# Editing a minibinder against an Enterococcus TetR/AcrR family regulator

The starting design is a 91-residue helical minibinder that rests its second and third helices against the target, a TetR/AcrR family transcriptional regulator from Enterococcus. All structures and binding outcomes here come from computation, not measurement.

Target sequence: MVRTKKIYRQHLLQGAFQLIVEQGFEQFHARNIAKKMACSTQPIYREFQTLQEYKQAAGTYILEKVEQAIQLSETTTLSELTENICSYAQQAPKEFQRFFLMDDCCRNEIKQVLRQHFQQLAPAEDFETFWYYTLGKAAVKSFEKIPKVLAK

Starting binder sequence: MSKQEQIIEEIKAAIEALETNGPKVIIYKALLNMYIYFYDQYQNDPKSEKNLEAFKALLKAFAVYDKAREEGVDGKEELIALFKKLLKLAQ

Here is the predicted structure of the unmutated complex.
């Protein structure tokens, strides 16, 4: 039996993830995804029915990946949470910059998830101070991995 | 209000907070928002010497603030000078 390449739902989510990291949600178009995946646009509509449904699924996929990368469910202290976010920023600087800094929707969704977890860890502390301190520290660490733009 | 106008006002508020020992969250928020603003400017026009100088000054401001916080060293005057430089570069 001759096997042909089959584009599954997970492949489309991975392709969307890579496109959004590299180019942002502004470039989330069927043609750009098809180009990225080296396929026609038909698998997109077969798997998701609409581009908007695909975009929403990609957003959910991104949030799940971020929560895993920062080990959110395993964190028990604010210091550990800050360290995990900084580690994510160092290990995947373009992902961190896109999802935590440049994309307003992802940043707001991540912020809400972190606020809920923060309330369980440290309800007497100020979340806004934690949020801006942690993201600022992680932002600097993410830039240390980007090439030589600051070399003298 | 434009992004440029918003960041200018935020930098001014942060300078005032530094000068008056205001809430630290104002300083942290300004640092992050300046990172977002100036990094975006640099990515959109990486040949601009102004954009590069602004982003360099910003990274130095982060380093000064982190060192002061972690080591207990007073960096307030240097941070004010860097924020004033960033304010001019935002204009």
């Amino acid at each position: 039996m001759v096997r042909t390449k089959k584009i599954y739902r997970q492949h489309l989510l991975q392709g969307a993830f890579q496109l959004i990291v590299e180019q942002g949600f502004e470039q989330f178009h069927a043609r750009n995804i098809a180009k990225k995946m080296a396929c026609s646009t038909q698998p997109i509509y077969r798997e998701f029915q609409t581009l908007q449904e695909y975009k929403q699924a990609a957003g959910t996929y991104i949030l799940e990946k971020v929560e895993q990368a920062i080990q959110l469910s395993e964190t028990t202290t604010l210091s550990e949470l800050t360290e995990n976010i900084c580690s994510y920023a160092q290990q995947a600087p373009k992902e961190f910059q896109r999802f935590f800094l440049m994309d307003d929707c992802c940043r707001n969704e991540i912020k809400q998830v972190l606020r809920q977890h923060f309330q369980q860890l440290a309800p007497a502390e100020d979340f806004e101070t934690f949020w801006y301190y942690t993201l600022g520290k992680a932002a600097v660490k993410s830039f240390e991995k980007i090439p030589k733009v600051l070399a003298k | 209000m434009s992004k440029q106008e918003q960041i200018i006002e935020e930098i001014k508020a942060a300078i005032e907070a530094l000068e008056t020992n205001g809430p630290k969250v104002i300083i942290y928020k300004a640092l992050l928002n300046m990172y977002i603003y100036f990094y975006d400017q640099y990515q959109n026009d990486p040949k601009s010497e102004k954009n590069l100088e602004a982003f360099k000054a910003l990274l130095k401001a982060f380093a000064v603030y982190d060192k002061a916080r972690e080591e207990g060293v007073d960096g307030k005057e240097e941070l004010i000078a860097l924020f004033k430089k960033l304010l001019k570069l935002a204009q």

Binder helix 2 runs from target T129, Y132 and Y133 toward target L101 and M102. Helix 3 covers target V140, F143 and L150, and its E70 forms a salt bridge with target K137.

Each mutant is built from, and compared with, the best design so far, called the parent. Residues belong to the binder unless marked as the target's.

## Y42L + L59I + F62L

Y42, on helix 2, grazes target V149. On helix 3, L59 rests on target F143, and F62 covers target G136 and V140. Are these edits tolerated without loss of predicted affinity?

Result: No, predicted affinity is lost, and the parent stays. The mutant cannot be placed reliably on the target, so no contacts explain the loss.

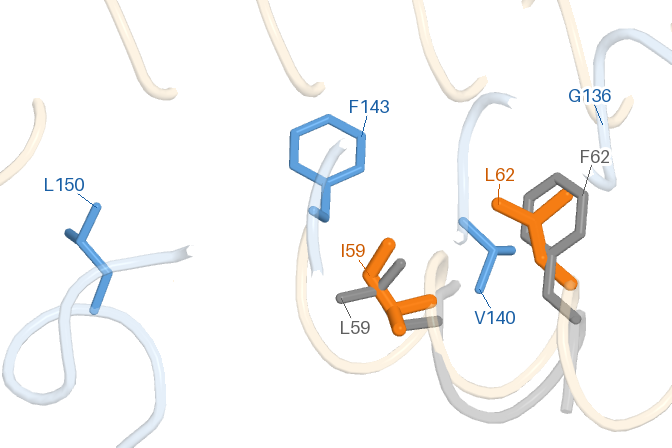
F62L and L59I near target G136, V140 and F143, with old side chains gray, new ones orange and target residues blue. Throughout, dashed lines are the polar contacts of just the one model drawn; only those that persist from model to model count as bonds in the text.

## V25E + Y28M + Y35L + Y42W

Along helix 2, V25 touches target E128 and T129, and Y28 meets target T129, Y132 and Y133. Y35 contacts target L101 and A139, hydrogen bonding to the latter's backbone, while Y42 skims target V149. Is binding lost?

Result: Yes, modelled binding declines, and no dependable pose emerges. Repulsion between E25 and target E128 is one possible contributor.

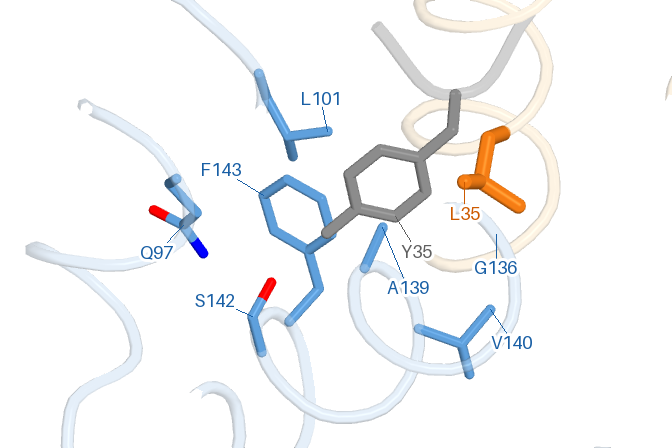
Y35L beside target L101, A139 and F143.

## V25N + K29L + I36L + K56L

On helix 2, V25 meets target E128 and T129, K29 lies against target Y132, and I36 touches target L101. K56 reaches target L150 from helix 3. After these edits, how well does the binder bind?

Result: Less well than before, by prediction. Its placement is uncertain, and no single edit can be blamed.

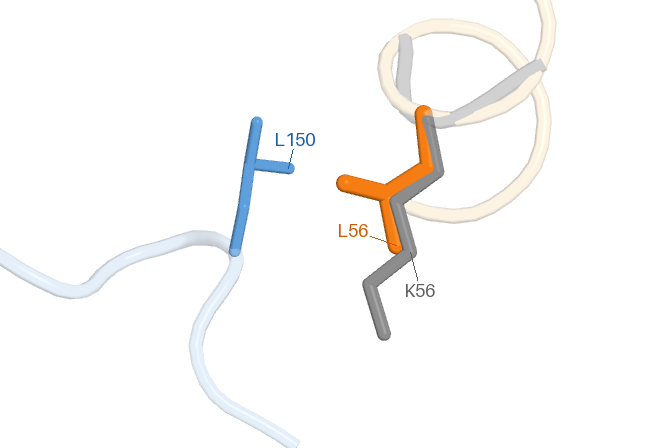
K56L beside target L150, with the mutant overlaid on the parent's pose.

## Y28W + L32Q + F62D

Y28 and its helix 2 neighbor L32 share target Y132, and L32 also touches target L135. F62 covers target G136 and V140. Does this combination raise, lower or preserve binding?

Result: It lowers predicted binding and leaves the pose unresolved. Glutamine and aspartate are costly to remove from water, so they may be poor matches for these largely nonpolar contacts.

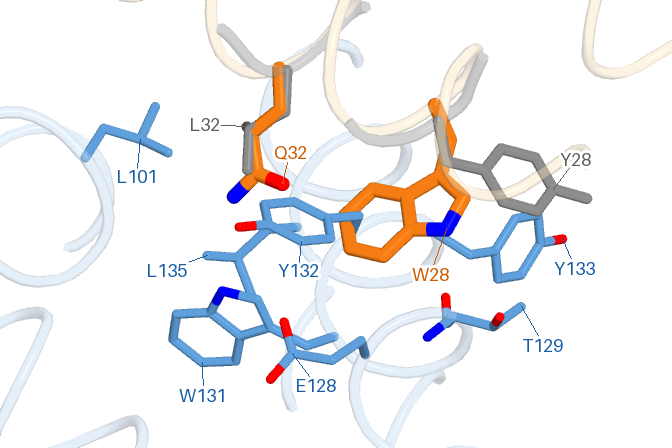
Y28W and L32Q near target Y132, Y133 and L135, with the mutant overlaid on the parent's pose.

## V25Q + Y35W

V25 sits against target E128 and T129, and Y35 against target L101 and A139. Are larger side chains at both positions tolerated without loss of affinity?

Result: No, computed affinity drops. Tryptophan may be too bulky at position 35, but there is no trustworthy pose to check, and V25Q could also be responsible.

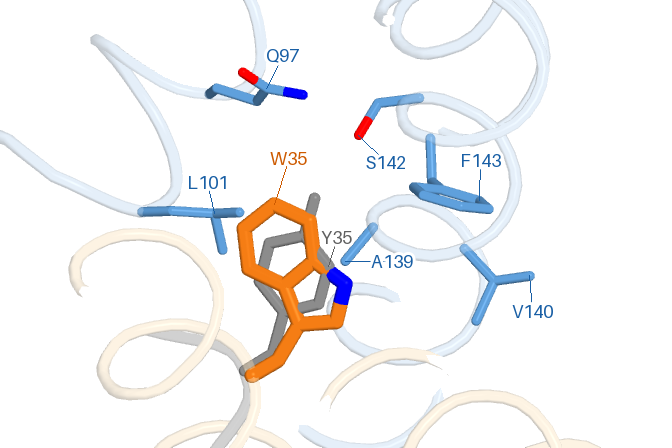
Y35W among target L101, A139 and F143.

## Y28I + K56M + R69L

Y28 contacts target T129, Y132 and Y133. From helix 3, K56 touches target L150 and R69 leans on target Y133. Is binding lost with these edits?

Result: Yes, binding is expected to decline. The new contacts are uncertain, though shortening both partners of target Y133 might leave that ring poorly covered.

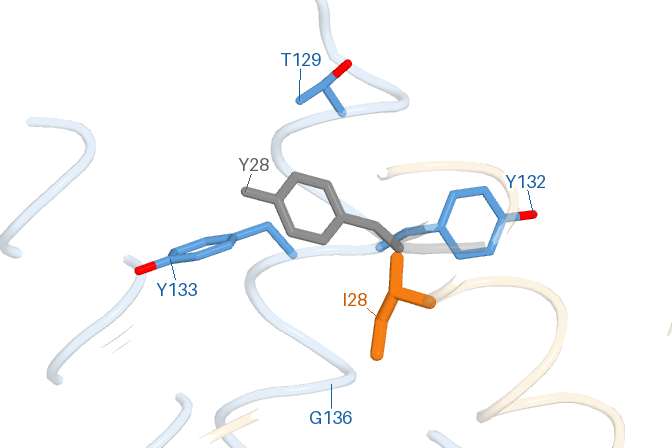
Y28I near target T129, Y132 and Y133.

## K29Y + I36W + L59I

K29 lies against target Y132, I36 against target L101, and L59 against target F143. After these edits, how well does the binder bind?

Result: Probably less well than before, the prediction says, and no clear pose is found. Crowding by the new rings, or isoleucine's branching close to the backbone, could be involved.

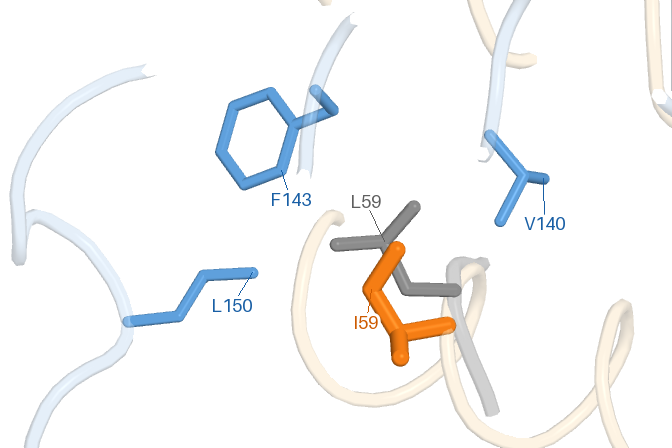
L59I near target V140, F143 and L150, with the mutant overlaid on the parent's pose.

## Y35F + L58E

Y35 touches target L101 and A139, and phenylalanine lacks the hydroxyl available for hydrogen bonding to the target A139 backbone. L58, on helix 3, has no lasting target contact. Does the pair raise, lower or preserve binding?

Result: It raises predicted binding greatly, and this mutant becomes the parent. F35 keeps target L101 and A139 and adds target F143, while F62 gains target K137. E58 makes no consistent contact.

A plain ring may suit this nonpolar patch better, if the hydrogen bond does not repay the cost of burying a hydroxyl. L58E could also help indirectly, so neither edit earns sole credit.

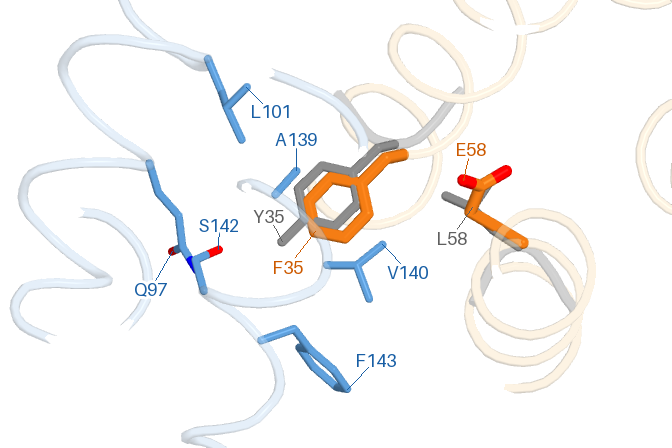
Y35F and L58E, shown with target L101, A139 and F143.

## F35V + Y39L + P46F + F55H

F35 contacts target L101, A139 and F143. Y39, on helix 2, hydrogen bonds to target Q97 and touches target F143. F55, on helix 3, meets target F143 and V149, while loop residue P46 has no regular partner. Are these edits tolerated without loss of affinity?

Result: No, predicted affinity falls, and the parent stays. V35 loses target L101, and H55 loses target V149. L39 touches target Q97, M102 and F143 without the hydrogen bond. These losses may outweigh gains elsewhere, including a hydrogen bond from D66 to target Y133.

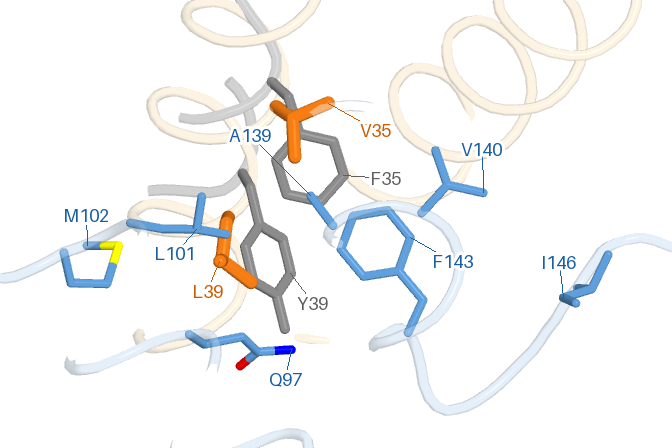
Y39L and F35V near target Q97, L101, M102 and F143.

## F35S + F55Y + L59V

F35, F55 and L59 all touch target F143, and F35 also covers target L101 and A139. Is binding lost with these edits?

Result: Yes, modelled binding declines steeply, with no reliable pose. Serine and valine offer less nonpolar surface, which plausibly weakens the cluster around target F143.

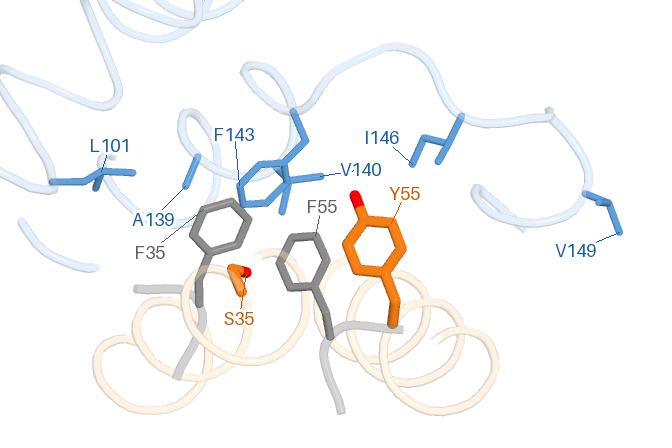
F55Y and F35S near target L101, A139, F143 and V149.

## I36L + F62L

I36 touches target L101, and F62 spans target G136, K137 and V140. With leucine at both positions, how well does the binder bind?

Result: It is predicted to bind far less well, and its position is unclear. Both sites remain hydrophobic, which suggests that shape matters at one or both.

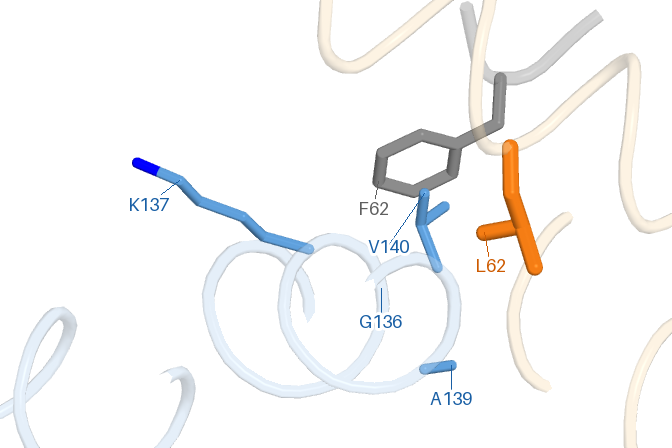
F62L beside target G136, K137 and V140.

## L52Q + F55L

On the parent's helix 3, L52 touches target K152, and F55 meets target F143 and V149. Does this pair raise, lower or preserve binding?

Result: It lowers computed binding sharply. Q52 meets target V149 and L150, L55 meets target F143 and L150, and Y42 gains target P147. Meanwhile, V25 loses target T129 and L59 loses target L150. Removing the ring beside target F143 may matter, but the contacts hardly explain so large a drop.

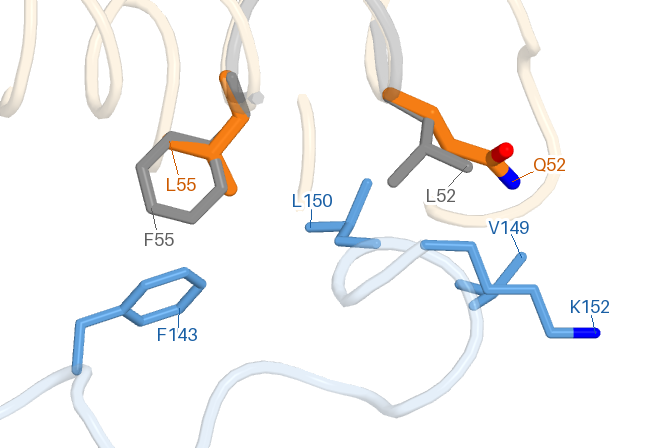
F55L and L52Q near target F143, V149, L150 and K152.

## E9A + K47N + F62H

E9, on helix 1, and K47, in a loop, make no persistent target contact. F62 lies over target G136, K137 and V140. Are these edits tolerated without loss of affinity?

Result: Yes, and predicted affinity even improves, making this the new parent. H62 keeps target G136 and V140 but not K137. Histidine retains a flat ring, which may matter given the losses in mutants carrying leucine or aspartate here. The contacts do not explain the gain, which could come from the other edits.

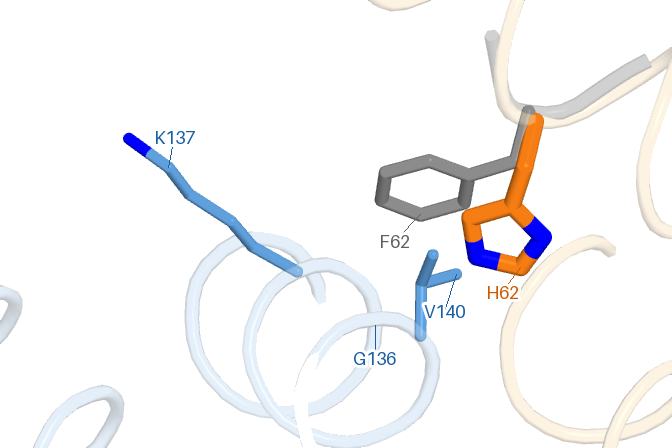
F62H beside target G136, K137 and V140.

## Y42L + Q43K + K84E

On helix 2, Y42 brushes target V149 and K152, and Q43 just reaches target M102. K84, on helix 4, has no stable partner on the target. Is binding lost?

Result: No, it is predicted to improve, and all three edits carry forward. The binder shifts, with K43 lightly touching target E26 and M102, and neither L42 nor E84 holding a contact. I36 trades target L101 for target R107, Y39 gains target L101, K56 gains target F143, and H62 loses target V140.

Attraction between K43 and target E26 may help, although the contact is slight. Y42L also appears in the first mutant, a reminder that a group's outcome does not settle the value of each edit.

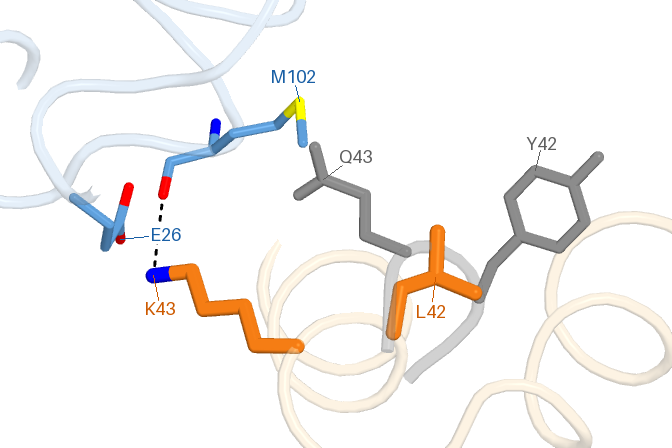
Y42L and Q43K with target E26 and M102, the previous binder overlaid on the new pose.

## L42Y + S48F + H62F + L79K

In the parent, L42, H62, loop residue S48 and helix 4 residue L79 all lack sustained target contact. Two of the edits restore starting residues. After all four, how well does the binder bind?

Result: Better than before, by prediction, and this mutant becomes the parent. The pose moves again, and F62 touches target V140, while Y42, F48 and K79 hold no contact. V25 trades target E128 for target Y132 and Y133, and Y28 leaves target T129 and Y132 and gains target G136. Renewed nonpolar packing at position 62 may contribute, but its effect is not isolated.

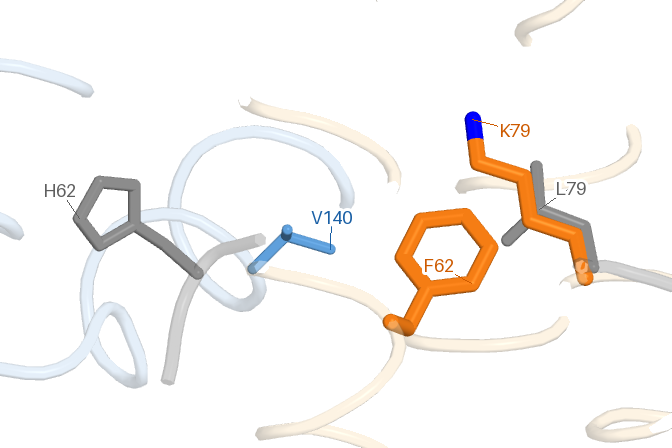
H62F and L79K with target V140, the previous binder overlaid on the new pose.

## The final design

This last mutant is the best overall, with far better predicted binding than the start and a confidently modelled interface. Its net edits are E9A + Y35F + Q43K + K47N + S48F + L58E + L79K + K84E.

Final binder sequence: MSKQEQIIAEIKAAIEALETNGPKVIIYKALLNMFIYFYDQYKNDPNFEKNLEAFKAELKAFAVYDKAREEGVDGKEEKIALFEKLLKLAQ

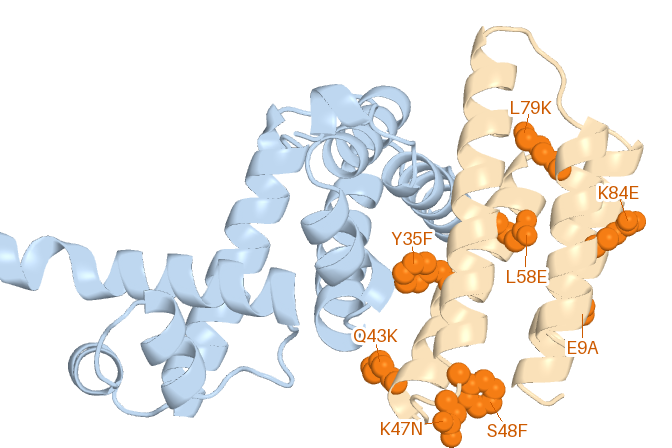
The whole final complex, with the target pale blue, the binder pale orange and side chains that differ from the start as orange spheres.

## What this target wants from a binder

The predictions favor a largely nonpolar face across two helices. Every mutant combines edits, so preferences at single positions are inferences.

On helix 2, they favor phenylalanine at 35, against target L101, M102 and F143. Compact V25, aromatic Y28, long-chained K29 and aliphatic L32 cover the target helix around Y132 and Y133, while I36 meets target R107 and Y39 meets target M102.

On helix 3, they favor leucine at 59 and a ring at 62, finally phenylalanine against target V140. K56, L59, K60 and small A63 surround target F143, and acidic E70 pairs with target K141. F55 seems worth keeping although it lies outside the final interface, since every mutant replacing it fares worse.

The predictions disfavor combinations that shrink or enlarge the ring at 35, replace Y28, put isoleucine or valine at 59, put leucine or aspartate at 62, or make 25 or 32 polar. Like charges are also generally best kept apart, and the closeness of binder D40 to target D104 remains an untested liability.